# Recognition of a DUF3052 family protein by a helical minibinder

The surface covered by the binder lay mainly on the strands of the target, a DUF3052 family protein from Acidobacteriota. It mixed exposed aromatic and aliphatic side chains with charged ones, most of them basic.

Target sequence: MPTAKPISKKPASKTPAKPAHKVYNTPLPKKLGIAEEMQVALIAAPDGFEESLGELPPGVIFSTSVGSSTGLALCFVRSLSDLAATLDLLVLRLPRQTHFWIIYPKRAGRYKVDFNENHVRDSGLAAGFVDYKVCSVDNDWSALKFSRRKT

Starting binder, 71 residues: SAEELRELVQAVFDRLGIDYPESDFENDEDQKYALERLYEENPPEVIAAMGDKLGLSPEEVEALIEEILAQ

Predicted starting complex, target first:
């Protein structure tokens, strides 16, 4: 009796679609889940990132720290040590029900790093989170969205 | 159907105690991605959530998940 029915045998692309097709023109703030009245933590964001988001829902507030009022965290990581420190911070400071993105350099982008998407996923899992959404931020940055149980 | 898939994925989030973020799910591919990841990491709980929702045995749920993800 074979029990080997691997769920990942025929994975959907780790990127949203075949490259070069912009089938959906959803604005980046909406793709990221930025909503009205939300406090958004920007951790280690590149200069100009906030401006690059364009038009935002009313009442959005940006912070560089994570706290009890954080509705979404956008966390840029550039190394395995950044990734580890960021996940530790989120375990400690982020409300359990609050979702977050880990934003990391694309392999084909400008920034050369010592890790890839699988490292981000595996590190998030080890910290008690699970990814449930993937997104391209721009030509240089990709992102995985994570959650954890409220327990 | 798309409505049925959405309700099923929401039931999975509810079982896992994770808020279901409606704005993250614009199409069936978003739903399937989340289902696959949550199932891969939490097989018994996903199977139970879907089985309770649909009145199916665990084996029937596993077959259904494979069918959904193959599309």
């Amino acid at each position: 009796m074979p029990t080997a029915k691997p769920i990942s045998k025929k994975p959907a692309s780790k990127t949203p679609a075949k490259p070069a097709h912009k089938v959906y023109n959803t604005p980046l703030p909406k793709k990221l889940g930025i909503a009205e009245e939300m406090q958004v933590a920007l951790i280690a964001a590149p200069d100009g990132f906030e401006e690059s988001l364009g038009e935002l829902p009313p009442g959005v507030i940006f912070s560089t720290s994570v706290g009890s009022s954080t509705g979404l965290a956008l966390c840029f990581v550039r190394s395995l040590s950044d990734l580890a420190a960021t996940l530790d911070l989120l375990v400690l400071r982020l409300p359990r029900q609050t979702h977050f993105w880990i934003i990391y350099p694309k392999r084909a982008g400008r920034y050369k790093v010592d890790f890839n998407e699988n490292h981000v996923r595996d590190s998030g899992l080890a910290a008690g989170f699970v990814d449930y959404k993937v997104c391209s931020v721009d030509n240089d940055w990709s992102a995985l969205k994570f959650s954890r149980r409220k327990t | 159907s798309a409505e049925e898939l959405r309700e099923l994925v929401q039931a999975v989030f509810d079982r896992l105690g994770i808020d279901y973020p409606e704005s993250d799910f614009e199409n069936d591919e978003d739903q399937k991605y989340a289902l696959e990841r949550l199932y891969e990491e939490n097989p018994p709980e996903v199977i139970a959530a879907m089985g309770d929702k649909l009145g199916l045995s665990p084996e029937e749920v596993e077959a259904l998940i494979e069918e959904i993800l193959a599309q």

The target's strand residues V130, D131, Y132, K133 and V134 ran through the site, flanked by H99 and S147 on other strands, R121 and L125 on a helix, and R149 and K150 in a loop. The binder covered them chiefly with its second and third helices and the loop following its first.

All structures and binding effects were computed, not measured. Each design was made from, and compared with, the best one so far, called the template.

## 1. E41L

E41L yielded a binder predicted to grip the target more firmly than the starting design did. In the binder's third helix, E41 had rested against target L125 and V130. Leucine kept V130 and exchanged L125 for R149, while the pose shifted and binder D30 formed a salt bridge with target K133. A nonpolar side chain probably suited the valine better than a carboxylate did. This design became the template.

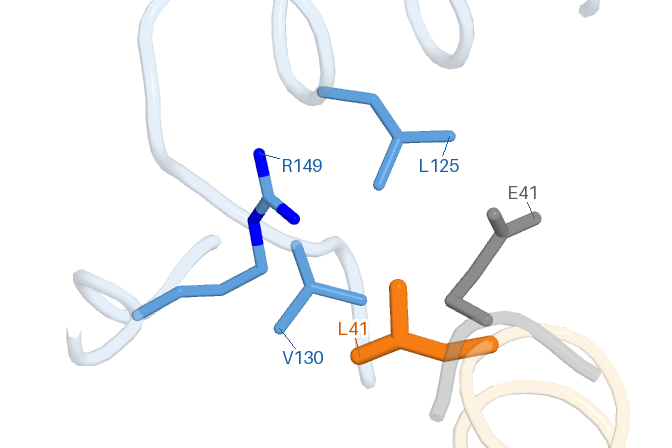
E41L with target L125, V130 and R149; old side chains are gray, new ones orange and target residues blue. Only one of the repeated predictions is pictured each time, with dashes for its possible hydrogen bonds; some don't hold up in repeat predictions, and the text doesn't count them.

## 2. N42F

Relative to the template, N42F seemed in the model to strongly disfavor complex formation. Neither side chain at this binder loop position made lasting contact with the target. The pose shifted, however, and neighboring L41 moved from target R149 to L125, suggesting an indirect effect.

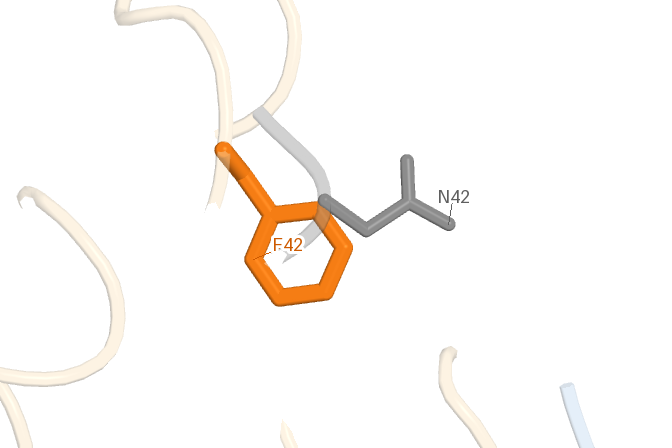
N42F, with no target residue near enough to be drawn.

## 3. L69Y

With L69Y, predicted binding suffered. This position in the binder's fifth helix lay off the interface before and after mutation. The binder moved, losing the backbone hydrogen bond from its D19 to target H99 and the packing of its D30 on target K133. The contacts did not reveal why.

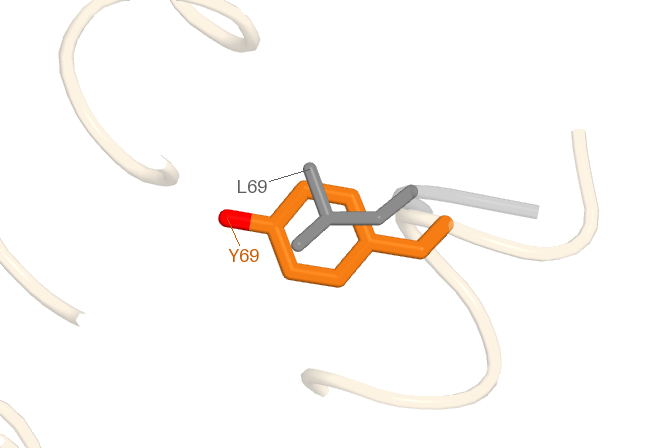
L69Y, with no target residue within drawing range.

## 4. Y33F

Y33F gave a binder expected to hold the target less firmly than the template. Y33, in the binder's third helix, had packed against target Y132, K133 and V134 and hydrogen-bonded to R121 and D131. Phenylalanine preserved the ring's packing but not the hydrogen bonds, implying that the hydroxyl contributed to recognition.

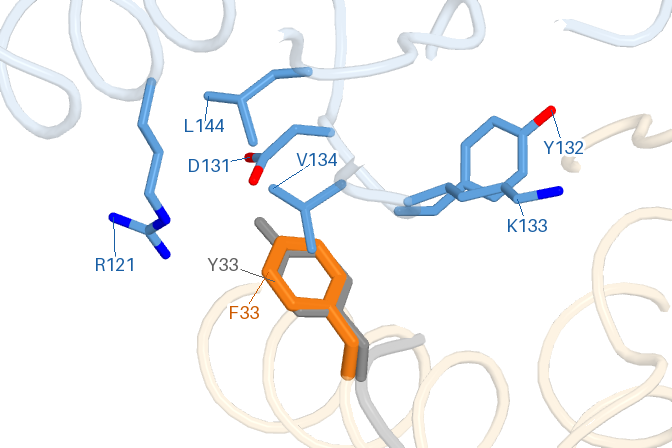
Y33F among target R121, D131, Y132, K133, V134 and L144.

## 5. Y33I

Compared with the template, Y33I appeared in the calculations to greatly hinder complex formation. No reliable pose emerged. Isoleucine lacks both the hydroxyl and the flat ring of tyrosine, and its poorer showing than phenylalanine suggested that the ring's fit against target Y132 to V134 mattered in its own right.

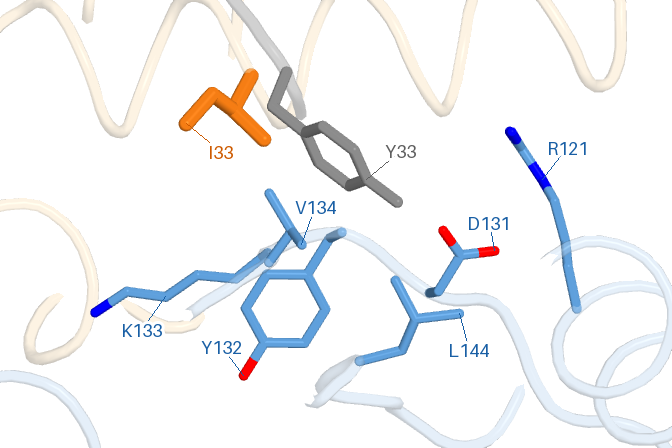
Y33I with target R121, D131, Y132, K133, V134 and L144.

## 6. I18T

On mutation to I18T, modelled binding declined. In the loop after the binder's first helix, I18 had packed on target V130. Threonine instead hydrogen-bonded to target H99 and S147 and leaned on R148, while binder D19 lost its backbone bonds to H99 and S147 in a shifted pose. The new polar contacts apparently did not repay these losses.

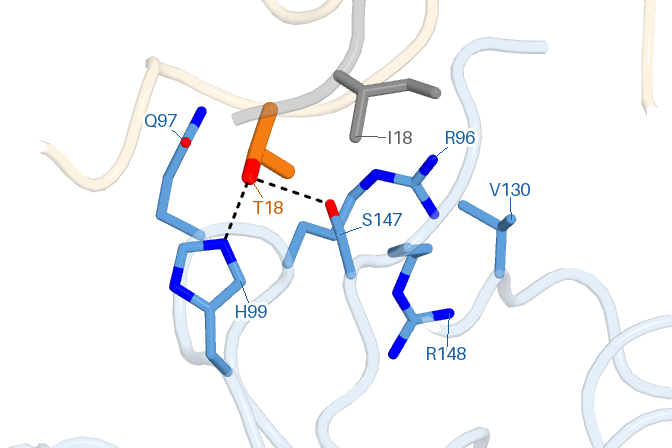
I18T near target H99, V130, S147 and R148.

## 7. L41Y

L41Y produced a binder predicted to grip far less firmly than the template. Tyrosine retained leucine's contacts with target V130 and R149, reached L125 and added a hydrogen bond to R149. Yet the pose changed, and binder D19 lost its backbone bonds to target H99 and S147. The larger ring may have gained local contacts at the expense of the overall fit.

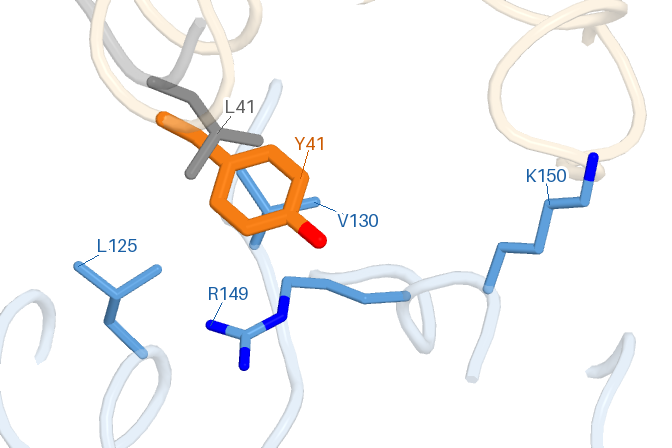
L41Y beside target L125, V130, R149 and K150.

## 8. R37W

Against the template, R37W seemed to weigh heavily against complex formation in the model. R37, in the binder's third helix, had formed a salt bridge with target D131, despite lying near the like charge of target R121. Tryptophan could not supply that ion pair, and the binder could not be placed with confidence.

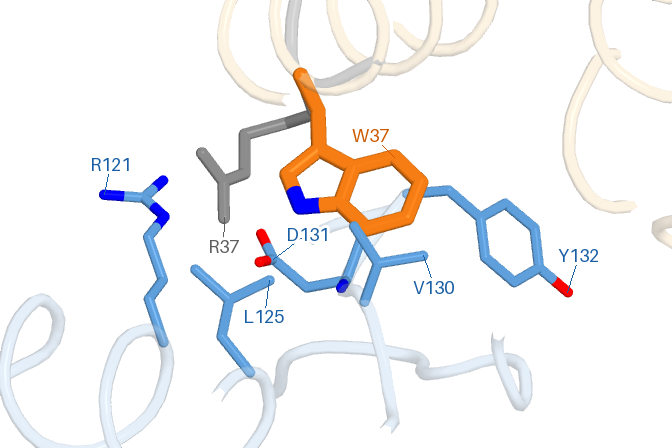
R37W, laid onto the template's pose, with target R121, L125, V130, D131 and Y132.

## 9. R37Y

In the case of R37Y, computed binding fell sharply. In a shifted pose, tyrosine hydrogen-bonded to target R121 and D131 and packed along D131 to V134, much as binder Y33 had done in the template. The salt bridge was gone, and binder D24 no longer packed on target K133. Neutral hydrogen bonds seemed a poor substitute for charge pairing.

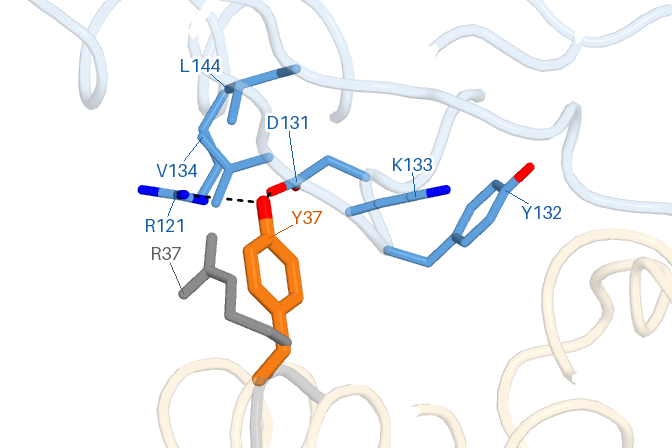
R37Y with target R121, D131, Y132, K133, V134 and L144, the template laid onto the new pose.

## 10. I18E

I18E yielded a binder expected to grip much more weakly than the template. Glutamate gave up isoleucine's packing on target V130 and only grazed H99 and S147 to K150, despite the basic residues there. Binder D19 again lost its backbone bonds as the pose moved. As with threonine, polarity appeared ill suited to this position.

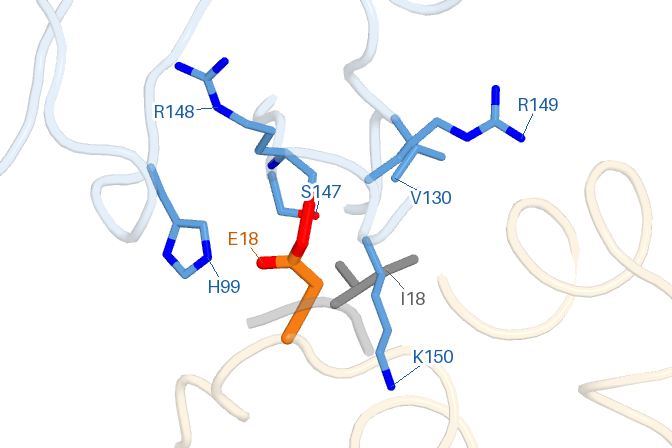
I18E with target H99, V130, S147, R148, R149 and K150.

## 11. F13N

Relative to the template, F13N was predicted to markedly disfavor association. F13, in the binder's first helix, had packed against target Y132, whereas asparagine made no persistent contact. Binder L38 also parted from target V130, so the phenyl ring may have supported the surrounding nonpolar surface as well.

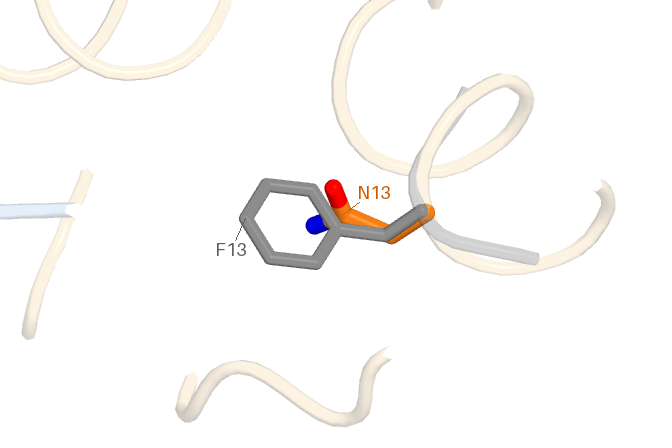
F13N, with the template laid onto the new pose and no target residue close enough to show.

## 12. I18A

With I18A, predicted binding suffered severely. The model found no dependable arrangement for the complex. Alanine is nonpolar but probably too short to replace isoleucine against target V130. Taken with threonine and glutamate, it suggested that this position needed bulk as well as hydrophobicity.

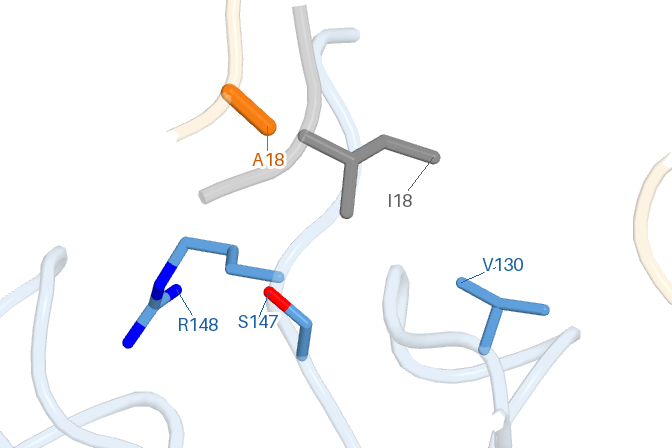
I18A, laid onto the template's pose, with target V130, S147 and R148.

## 13. A34L

A34L gave a binder modelled to hold the target far less firmly than the template. Like alanine, leucine at this third-helix position touched target Y132, but the pose shifted and binder F13 and F25 lost that ring. The salt bridge from binder E26 to target K30 also broke. The small alanine had probably allowed its neighbors to close around Y132.

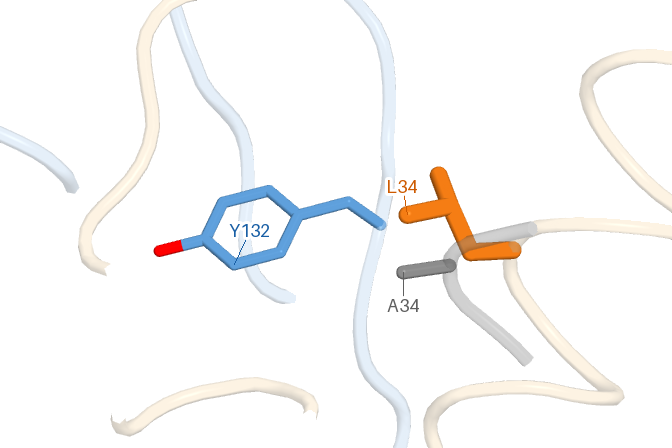
A34L against target Y132.

## 14. E29K

Compared with the template, E29K seemed computationally to disfavor complex formation. Neither residue at this third-helix position touched the target consistently, but the binder shifted, losing its D19 backbone bonds and its D30 packing on target K133. Reversing a charge near a basic surface may have been unfavorable, though no direct contact showed this.

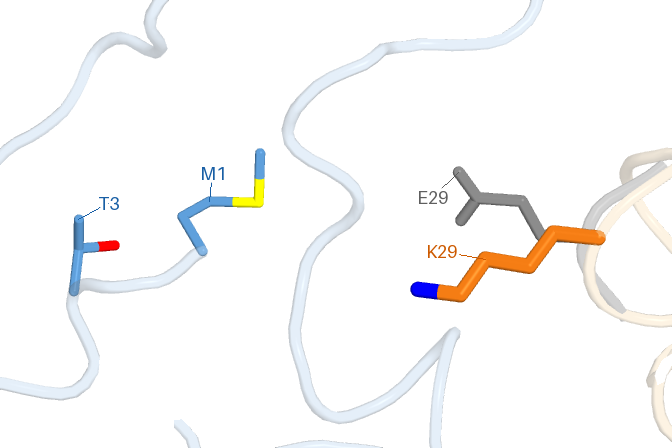
E29K with target M1 and T3.

## 15. R37I

As for R37I, expected binding dropped steeply. Isoleucine offered no charge to target D131, and no trustworthy pose was obtained. Aromatic and aliphatic replacements had thus all fared much worse than arginine, consistent with a need for the salt bridge.

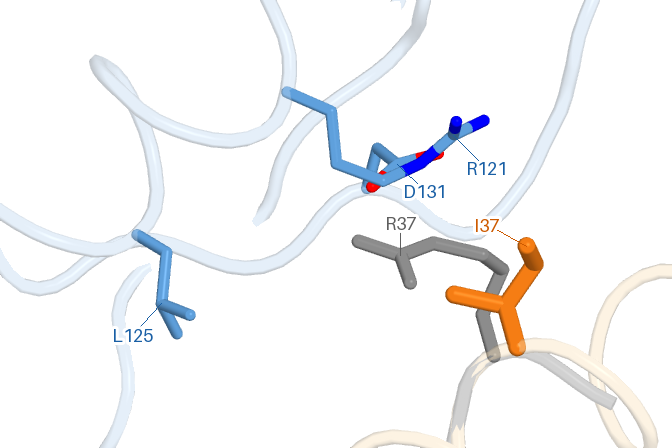
R37I near target R121, L125 and D131.

## 16. F25L

F25L yielded a binder predicted to grip the target more firmly than the template. F25, in the binder's second helix, had packed on target Y132, whereas leucine made no regular contact. No new interaction explained the gain, although a smaller residue may have eased crowding around Y132. The mutation was kept.

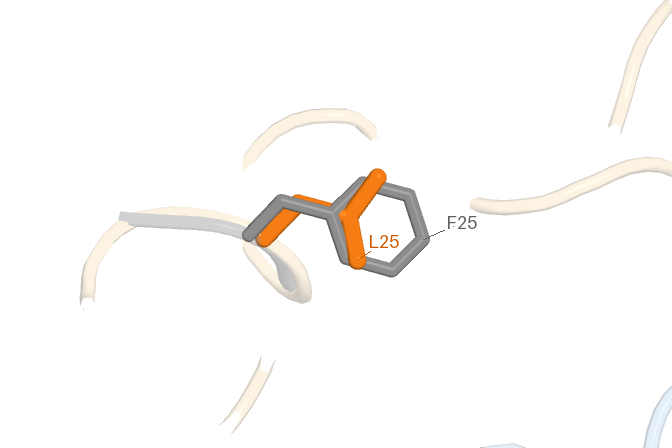
F25L, with the template laid onto the new pose and no target residue near enough to appear.

## What the target asked of a binder

The best design, E41L/F25L, had a confidently modelled interface and was predicted to bind far better than the starting design.

Final sequence: SAEELRELVQAVFDRLGIDYPESDLENDEDQKYALERLYELNPPEVIAAMGDKLGLSPEEVEALIEEILAQ

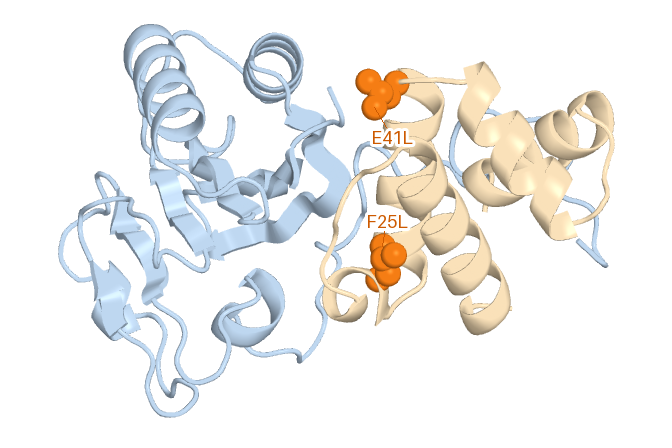
The final complex, with the target pale blue, the binder pale orange and the mutated side chains as orange spheres.

The predictions favored nonpolar packing around target V130 and Y132. At V130, this meant isoleucine at binder position 18 and leucine at 41, alongside L38. At Y132, it meant phenylalanine at binder position 13 and a small residue at 34, while leucine was preferred to phenylalanine at nearby 25.

The favored polar contacts came from tyrosine at binder position 33, bonding to target R121 and D131, and arginine at 37, pairing with D131. The final model also joined the binder's D19 backbone to target H99 and S147, and paired binder D24 with target K133 and K145, binder D30 with target K133, and binder E26 with target K30, although these binder residues were never mutated.

The predictions argued against small or polar residues at binder position 18, loss of the ring at 13 or 33, neutral residues at 37, extra bulk at 34 or 41, and lysine at 29. Aromatic substitutions off the interface, at 42 and 69, were also unfavorable, and added local contacts offered no assurance of a better predicted complex when the rest of the binder moved.